Binding a helical minibinder to translation initiation factor IF-3

The surface covered on translation initiation factor IF-3 runs from a group of exposed loops, across several strands, to the side of a helix. The loops offer backbone groups and polar side chains for hydrogen bonding, while the strands and helix form a nonpolar patch edged with arginine and lysine. The binder, 77 residues long, lays its first and third helices against this surface.

Target sequence: MKGGKRIQFTRPNRINNEIRAIKVRLTGVEGDQIGIVNLREALEKAEELGLDLVEISPNAEPPVCRIMDYGKFLYEKSKSSKEQKKKQKVIQVKEIKFRPSTDEGDYQVKLRNLIRFLEDGDKVKITLRFRGREMAHQKIGIDVLNRVKNDLIELAIIESFPSKIEGRQMIMVLAPKKK

Starting binder sequence: SEEERQSQRLGELGYDHWGLLMKERVDLRKLRRAKREFEEIEREVRGNPNFAEAIILIRFYIDLLDGMVEKQEAEAQ

In silico complex, binder last:
């Protein structure tokens, strides 16, 4: 690292695969304390939610990290009034991964994030991944997708709904309703 | 050591105040206190090569907090 001579032309926080620590002190999307976990676990948690892992205090021991949408954070915190007034919505497609047997707590966390993405104007891709014996349970997967659709009916329209398992997955795409 | 204390302090400040940076509107007293605390640690570690990356991040955080304070002060008038 070339400390003290670096010109600030890039984002200041390390994210995702840029983080080098073996373990991190992790906080979740809501600011909830998850605790000290190894880096791989932290990365997996962020990926499941369609978010980034951001190193917010690199000199702490262990480094402190947070799960968030870092691109949105930087965009909203831009100091340029011209950039904010010229703000063009960059529509992104955020992916959240479910299992056919997703428990209620995990479901609610993912649903809250889907709501946030849709309210931000992003499309969401809901991916059900089937493993092993789960492949025989296509109906359970369709039931999960219908539940998500119904829970988001006020916020979203269906762009794509799967008819069958393809490549061990079922994928539904929702777009936000216009304001 | 002194550096260990400073590193622990940085971890605590990140953990304690990062939530404020995520919000659009926060109590001005909390914003001003957070800014002051980051400024204090920045002065303590300024010029120390072991904190070179931390200093860049601290200054970024101070800039963000300063912008939030200015925005809320202008809106309060």
């Amino acid at each position: 690292m070339k400390g003290g001579k670096r010109i600030q032309f890039t984002r200041p926080n390390r994210i995702n695969n840029e983080i080098r620590a073996i373990k991190v002190r992790l906080t979740g999307v809501e600011g909830d304390q998850i605790g000290i976990v190894n880096l791989r676990e932290a990365l997996e948690k962020a990926e499941e939610l369609g978010l980034d892992l951001v190193e917010i205090s690199p000199n702490a021991e262990p480094p402190v990290c947070r799960i968030m949408d870092y691109g949105k954070f930087l965009y909203e915190k831009s100091k340029s009034s011209k950039e904010q007034k010229k703000k063009q919505k960059v529509i992104q497609v955020k992916e959240i991964k479910f299992r056919p047997s997703t428990d209620e707590g995990d479901y609610q966390v993912k649903l809250r994030n889907l709501i946030r993405f849709l309210e931000d104007g992003d499309k969401v891709k809901i991916t059900l991944r089937f493993r092993g014996r789960e492949m025989a349970h296509q109906k359970i997967g369709i039931d999960v997708l219908n539940r998500v659709k119904n829970d988001l009916i006020e916020l979203a329209i269906i762009e794509s709904f799967p008819s069958k398992i393809e490549g061990r997955q079922m994928i539904m795409v929702l777009a936000p309703k216009k304001k | 050591s002194e550096e260990e204390r400073q590193s622990q302090r940085l971890g605590e400040l990140g953990y304690d105040h990062w939530g404020l940076l995520m919000k659009e509107r926060v109590d001005l007293r909390k914003l001003r206190r957070a800014k002051r605390e980051f400024e204090e640690i920045e002065r303590e570690v300024r010029g120390n090569p072991n904190f070179a990356e931390a200093i860049i991040l601290i200054r970024f955080y101070i800039d963000l907090l300063d912008g939030m304070v200015e925005k809320q002060e202008a809106e309060a008038q």

Nothing is measured in a lab: the structures are predicted, and each effect is judged from the computed interface. Every variant is compared with the parent sequence, meaning the best design up to that point, and all mutations are in the binder.

The first variant combines L57->Q and K71->E, both in the third helix. Binder L57 rests against target loop residues P12, N13 and P58, while K71 makes no lasting contact. Predicted binding is about the same, and the parent sequence is kept. Q57 still touches target P12 and P58 and adds a hydrogen bond to the P12 backbone, which may offset the loss of nonpolar surface.

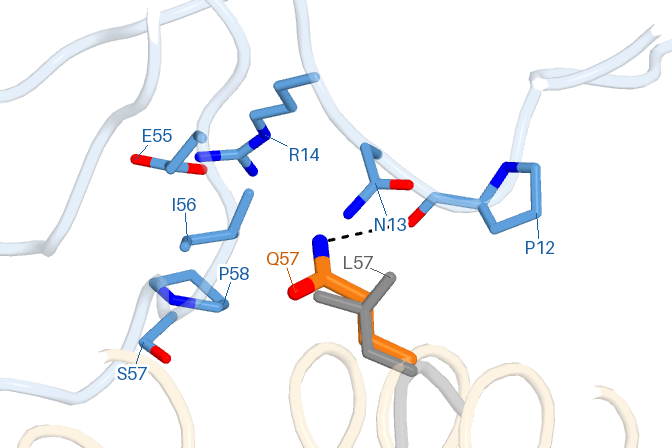
L57->Q near target P12, N13 and P58, with the old side chain in gray, the new one in orange and target residues in blue. Only one of the repeated predictions is pictured each time, with dashes for its possible hydrogen bonds; only those that persist from model to model count as bonds in the text.

Next come N50->S, I56->Y and L57->W. The backbone of binder N50, in a loop, hydrogen bonds to target N59; binder I56 has no steady partner, and L57 lies against the target loops. This variant is expected to be a weaker binder. It cannot be placed reliably on the target, so its contacts are unknown, though two large rings might crowd the loop around target P12.

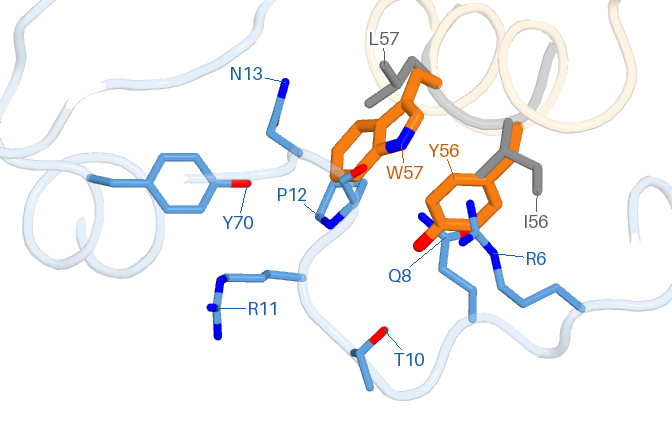
L57->W and I56->Y, overlaid on the parent pose near target R11, P12, N13 and Y70.

Another variant joins Y15->L and I56->K to L57->Q. Binder Y15, in the first helix, lies across target R25, T27 and Q33 and hydrogen bonds to Q33. The combination comes out behind in the prediction, with no dependable pose. Since Q57 is tolerated earlier, suspicion falls on the other two mutations or on the combination itself.

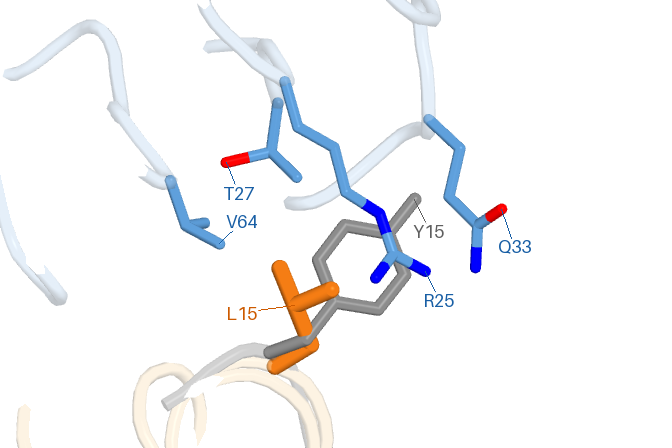
Y15->L on the parent pose, beside target R25, T27, Q33 and V64.

W18->Y, F60->L and Y61->Q alter the binder's aromatic center. W18 covers target I56, M68 and F73, F60 meets target P12 and F73, and Y61 hydrogen bonds to target N13 and the backbone of target I56. Together the mutations are expected to hurt. No clear binding mode emerges; all three side chains shrink, which could leave the nonpolar patch poorly covered.

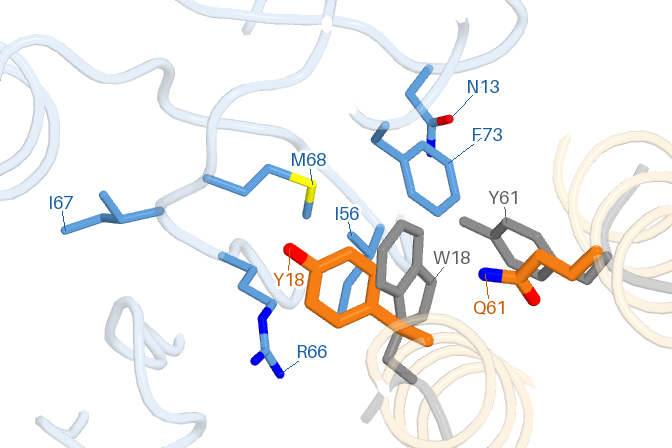
W18->Y and Y61->Q, overlaid on the parent pose among target N13, I56, M68 and F73.

Now take Y15->Q, I56->K and L64->F. Binder Y15 sits on the target surface around R25, binder I56 lacks a regular contact, and L64 leans on F73 and K77 of the target helix. The variant is predicted to bind more weakly. Its placement is uncertain, and with changes at separate parts of the interface the cost cannot be assigned to any one.

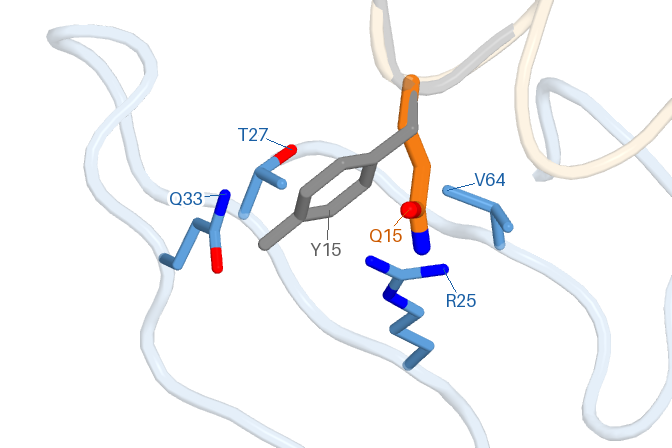
Y15->Q on the parent pose, with target R25, T27, Q33 and V64.

The following variant carries S7->L, K23->Q and L57->S. Binder S7 hydrogen bonds to the backbone of target N59, the K23 backbone bonds to target K77, and L57 fills space between target P12 and P58. The prediction puts this set behind the parent sequence and gives it no settled position. Leucine cannot make the serine's side-chain bond, and serine may be too short at 57, but neither idea is tested alone.

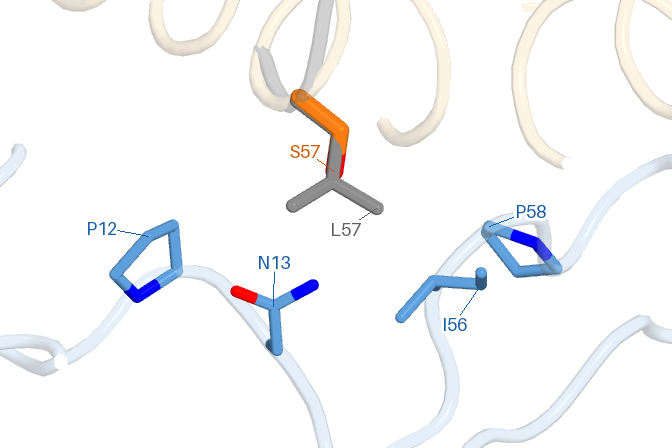
L57->S, overlaid on the parent pose near target P12, N13, I56 and P58.

Y15->Q is then made by itself, replacing the ring that lies on target R25, T27 and Q33. It is expected to hurt, and the resulting complex is too uncertain to read. Glutamine can still form hydrogen bonds, so the likely loss is the nonpolar surface that tyrosine presents to the target strands.

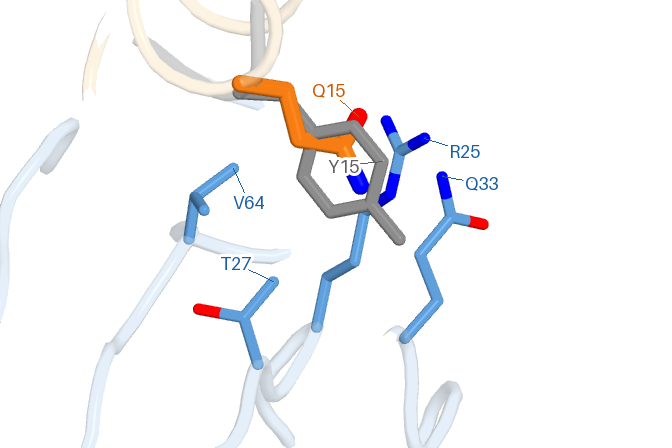
The single mutation Y15->Q on the parent pose, near target R25, T27, Q33 and V64.

Consider W18->H with E53->R. Binder W18 spans target I56, M68 and F73, and E53, in the third helix, forms a salt bridge with target R14. This variant is expected to be a much stronger binder and becomes the parent sequence. H18 keeps only the contact with target I56, while R53 lies against target R14 despite their like charges.

The pose also shifts. Binder L10 now touches target N59, M22 reaches target R66, and S7 moves its hydrogen bond from the backbone of target N59 to its side chain. Backbone bonds from binder L10 to target S57 and from binder N50 to target N59 disappear. The local contacts do not explain so large a gain, and neither mutation can take the credit alone.

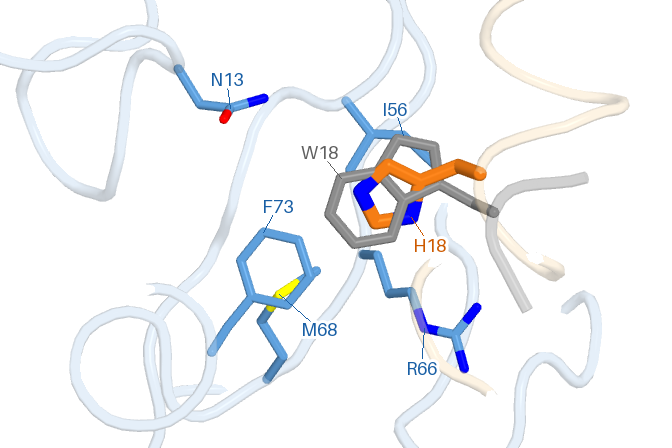
W18->H among target I56, R66, M68 and F73.

On this new parent, R53->Q replaces the arginine lying beside target R14. The variant is predicted to bind far more weakly and has no reliable pose. Removing a repulsion might seem helpful, so charge alone is a poor guide here. Arginine's length and its flat guanidinium group, which can stack on another arginine, may matter more.

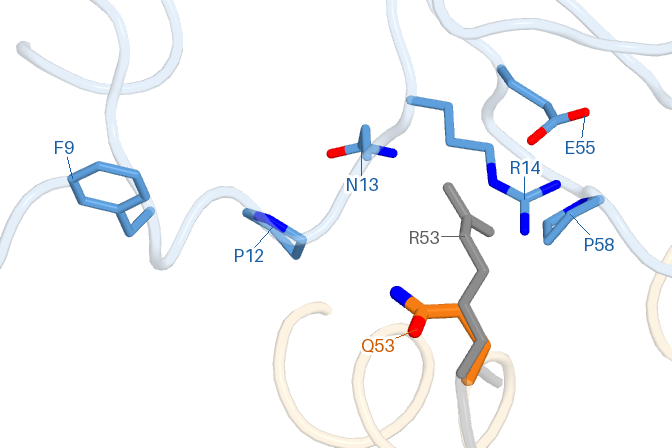
R53->Q near target F9, P12, R14 and P58.

Y61->H changes the binder tyrosine that bridges target N13 and the backbone of target I56. It comes out far behind in the prediction. The new contacts cannot be determined, but histidine is shorter and probably cannot reach the partners of the tyrosine hydroxyl.

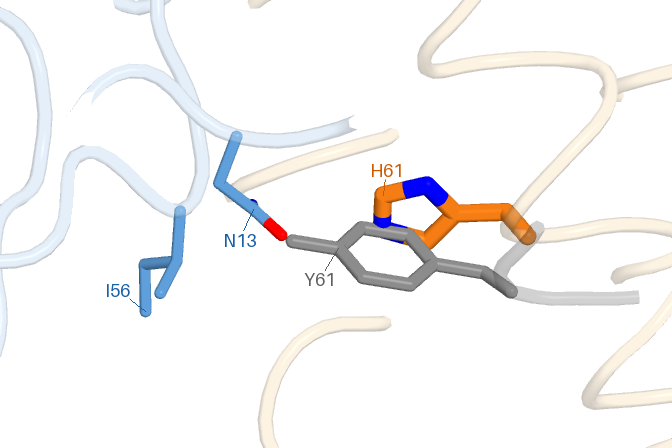
Y61->H beside target N13 and I56.

R53->V and L64->A shorten two side chains of the third helix, one against target R14 and the other against target F73 and K77. The pair is expected to hurt greatly, leaving no well-defined complex. This agrees with a preference for arginine at 53, although lost packing at 64 could also contribute.

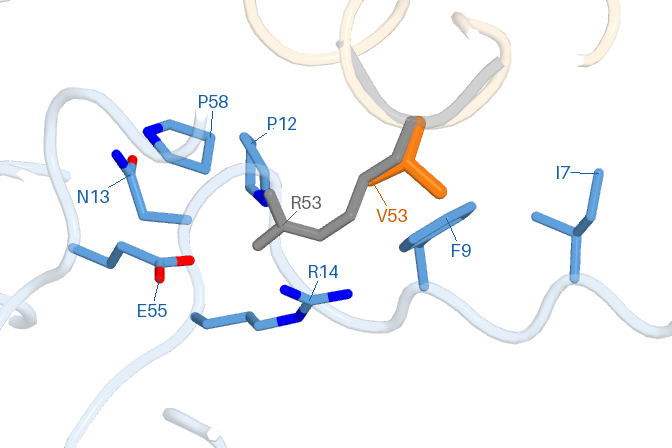
R53->V, overlaid on the parent pose near target F9, P12, R14 and P58.

L57->N returns to the binder leucine seated among target P12, N13 and P58. This variant is predicted to bind more tightly, and it is carried forward as the parent sequence. N57 still touches target P58 and now hydrogen bonds to the backbone of target I56. The backbone bonds from binder L10 to target S57 and from N50 to target N59 return, and S7 switches back to the backbone of target N59. In exchange, L10 leaves target N59 and binder G11 loses a backbone bond to target S57. Asparagine seems to have the right length to satisfy this backbone group, whereas the longer glutamine, on an earlier parent, bonds to target P12 without a predicted gain.

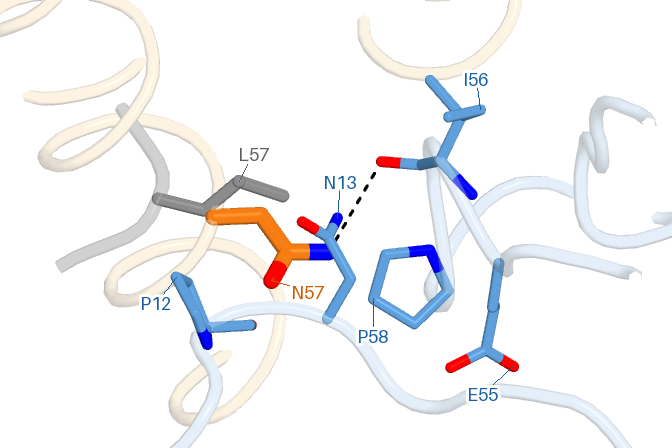
L57->N with target P12, N13, I56 and P58.

G11->Q and M68->E involve binder residues with only glancing contacts: G11 with target S57, A60 and V64, and M68 with target K77. The result is expected to be a much weaker binder, and its position on the target is unresolved. Glycine may be what lets the first helix approach closely, though the new charge at binder position 68 could also be responsible.

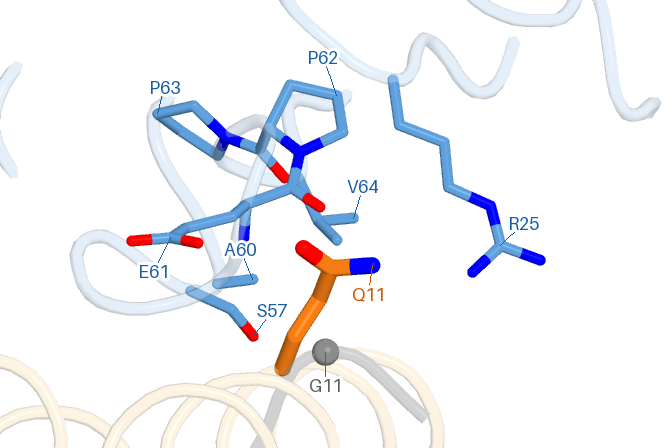
G11->Q on the parent pose, facing target S57, A60 and V64.

Another set is M22->N, F60->V and Y61->F. Binder M22 rests on target M68 and F73, F60 on target P12 and F73, and Y61 presses against target I56 while bonding to its backbone and to target N13. This variant falls far behind in the prediction, without a trustworthy pose. It gives up both nonpolar bulk and the tyrosine hydroxyl, and either loss could account for the result.

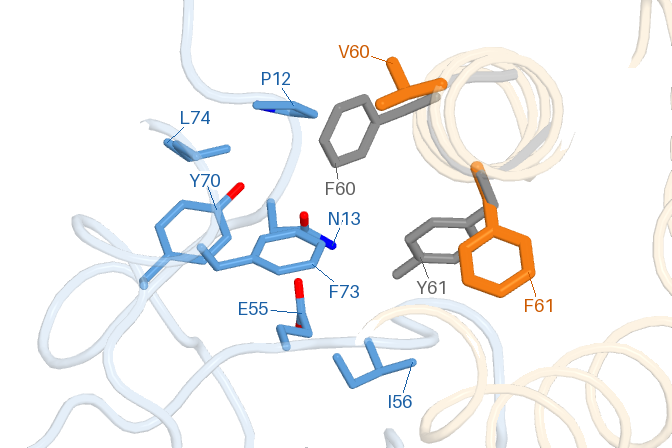
F60->V and Y61->F, overlaid on the parent pose near target P12, N13, I56 and F73.

Y15->F, F51->D and L64->A are spread across the interface. Binder Y15 touches target R25 and Q33, loop residue F51 covers target N59, and L64 meets target F73 and K77. Binding is predicted to be far weaker, and no contacts can be assigned. Phenylalanine preserves the ring at 15, so the loss of nonpolar side chains at 51 and 64 is a plausible but unproven cause.

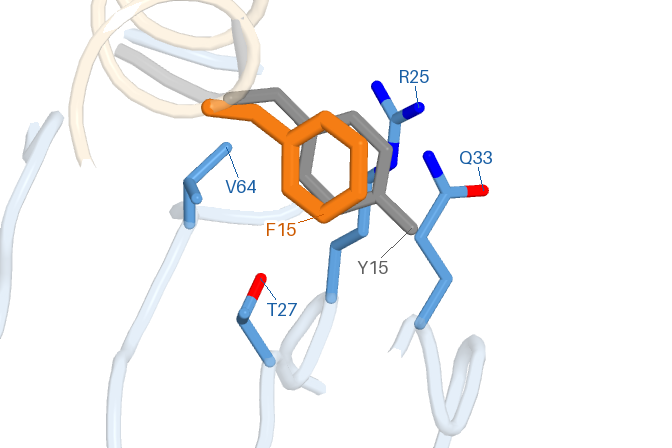
Y15->F on the parent pose, beside target R25, T27, Q33 and V64.

G19->Q and L21->S both lie in the first helix. Binder G19 grazes target R66, while L21 sits on target F73 and bonds through its backbone to target K77. These mutations are expected to hurt considerably. Q19 adds no real contact, and S21 keeps the backbone bond but no longer covers target F73. Elsewhere, binder Y15 leaves target R25, R53 picks up target F9, and the hydrogen bonds around target S57 and N59 rearrange. Lost packing on target F73 is a reasonable explanation, although the two mutations are not separated.

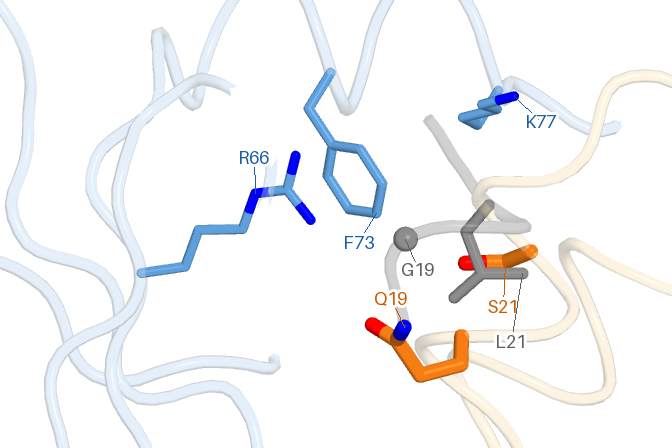
L21->S and G19->Q near target R66, F73 and K77.

S7->N, Y15->L and H18->F also fall along the first helix. Binder S7 bonds to the backbone of target N59, Y15 touches target R25 and bonds to target Q33, and H18 now contacts target I56 and M68. This variant comes out far ahead in the prediction, and all three mutations are kept. N7 hydrogen bonds to target N59 and E61, L15 settles on target R25 and V64, and F18 spreads over target I56, R66, M68 and F73, while binder N57 loses its contact with target P58. Fuller coverage of the nonpolar patch and better polar pairing at the loop may both help, in unknown shares. Leucine at 15 also appears in an earlier losing variant, a reminder that a group's result need not apply to each member.

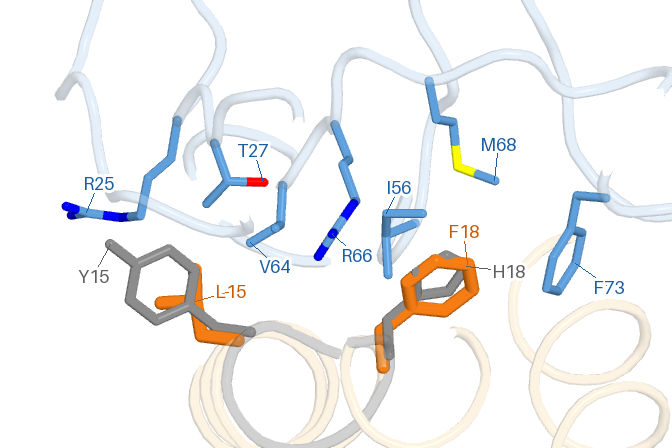
Y15->L and H18->F against target R25, I56, V64, R66, M68 and F73.

This last variant is the best design overall and is predicted to bind far more tightly than the start, with a confidently modelled interface. Its net mutations are S7->N, Y15->L, W18->F, E53->R and L57->N.

Final binder sequence: SEEERQNQRLGELGLDHFGLLMKERVDLRKLRRAKREFEEIEREVRGNPNFARAIINIRFYIDLLDGMVEKQEAEAQ

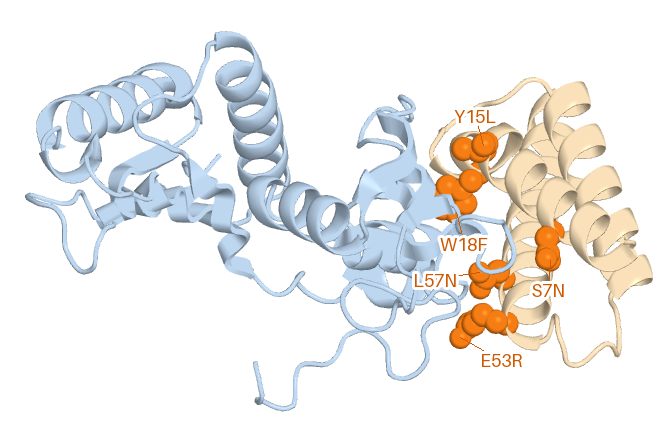
The whole final complex, with the target in pale blue, the binder in pale orange and the side chains that differ from the start as orange spheres.

The predictions favor a nonpolar center on the binder, with F18, L21, M22, F60 and L64 gathered around target F73, and F18 extending to target I56 and M68. At binder position 15 they favor a side chain with nonpolar surface for target R25, and the hydrogen bond to target Q33 appears dispensable. Around this center they favor polar groups of suitable reach: asparagine at 7 for target N59 and E61, asparagine at 57 for the backbone of target I56, and tyrosine at 61 for that backbone and target N13. Arginine is preferred at 53, where in the final model it lies along target R14 and P58 and bonds to the backbone of target P12.

The clearest things to avoid, each predicted to hurt on its own, are glutamine at binder position 15 or 53 and histidine at 61. With less certainty, because the mutations come in groups, the predictions also argue against shrinking the nonpolar side chains around target F73 and against putting larger residues in place of binder G11 and G19.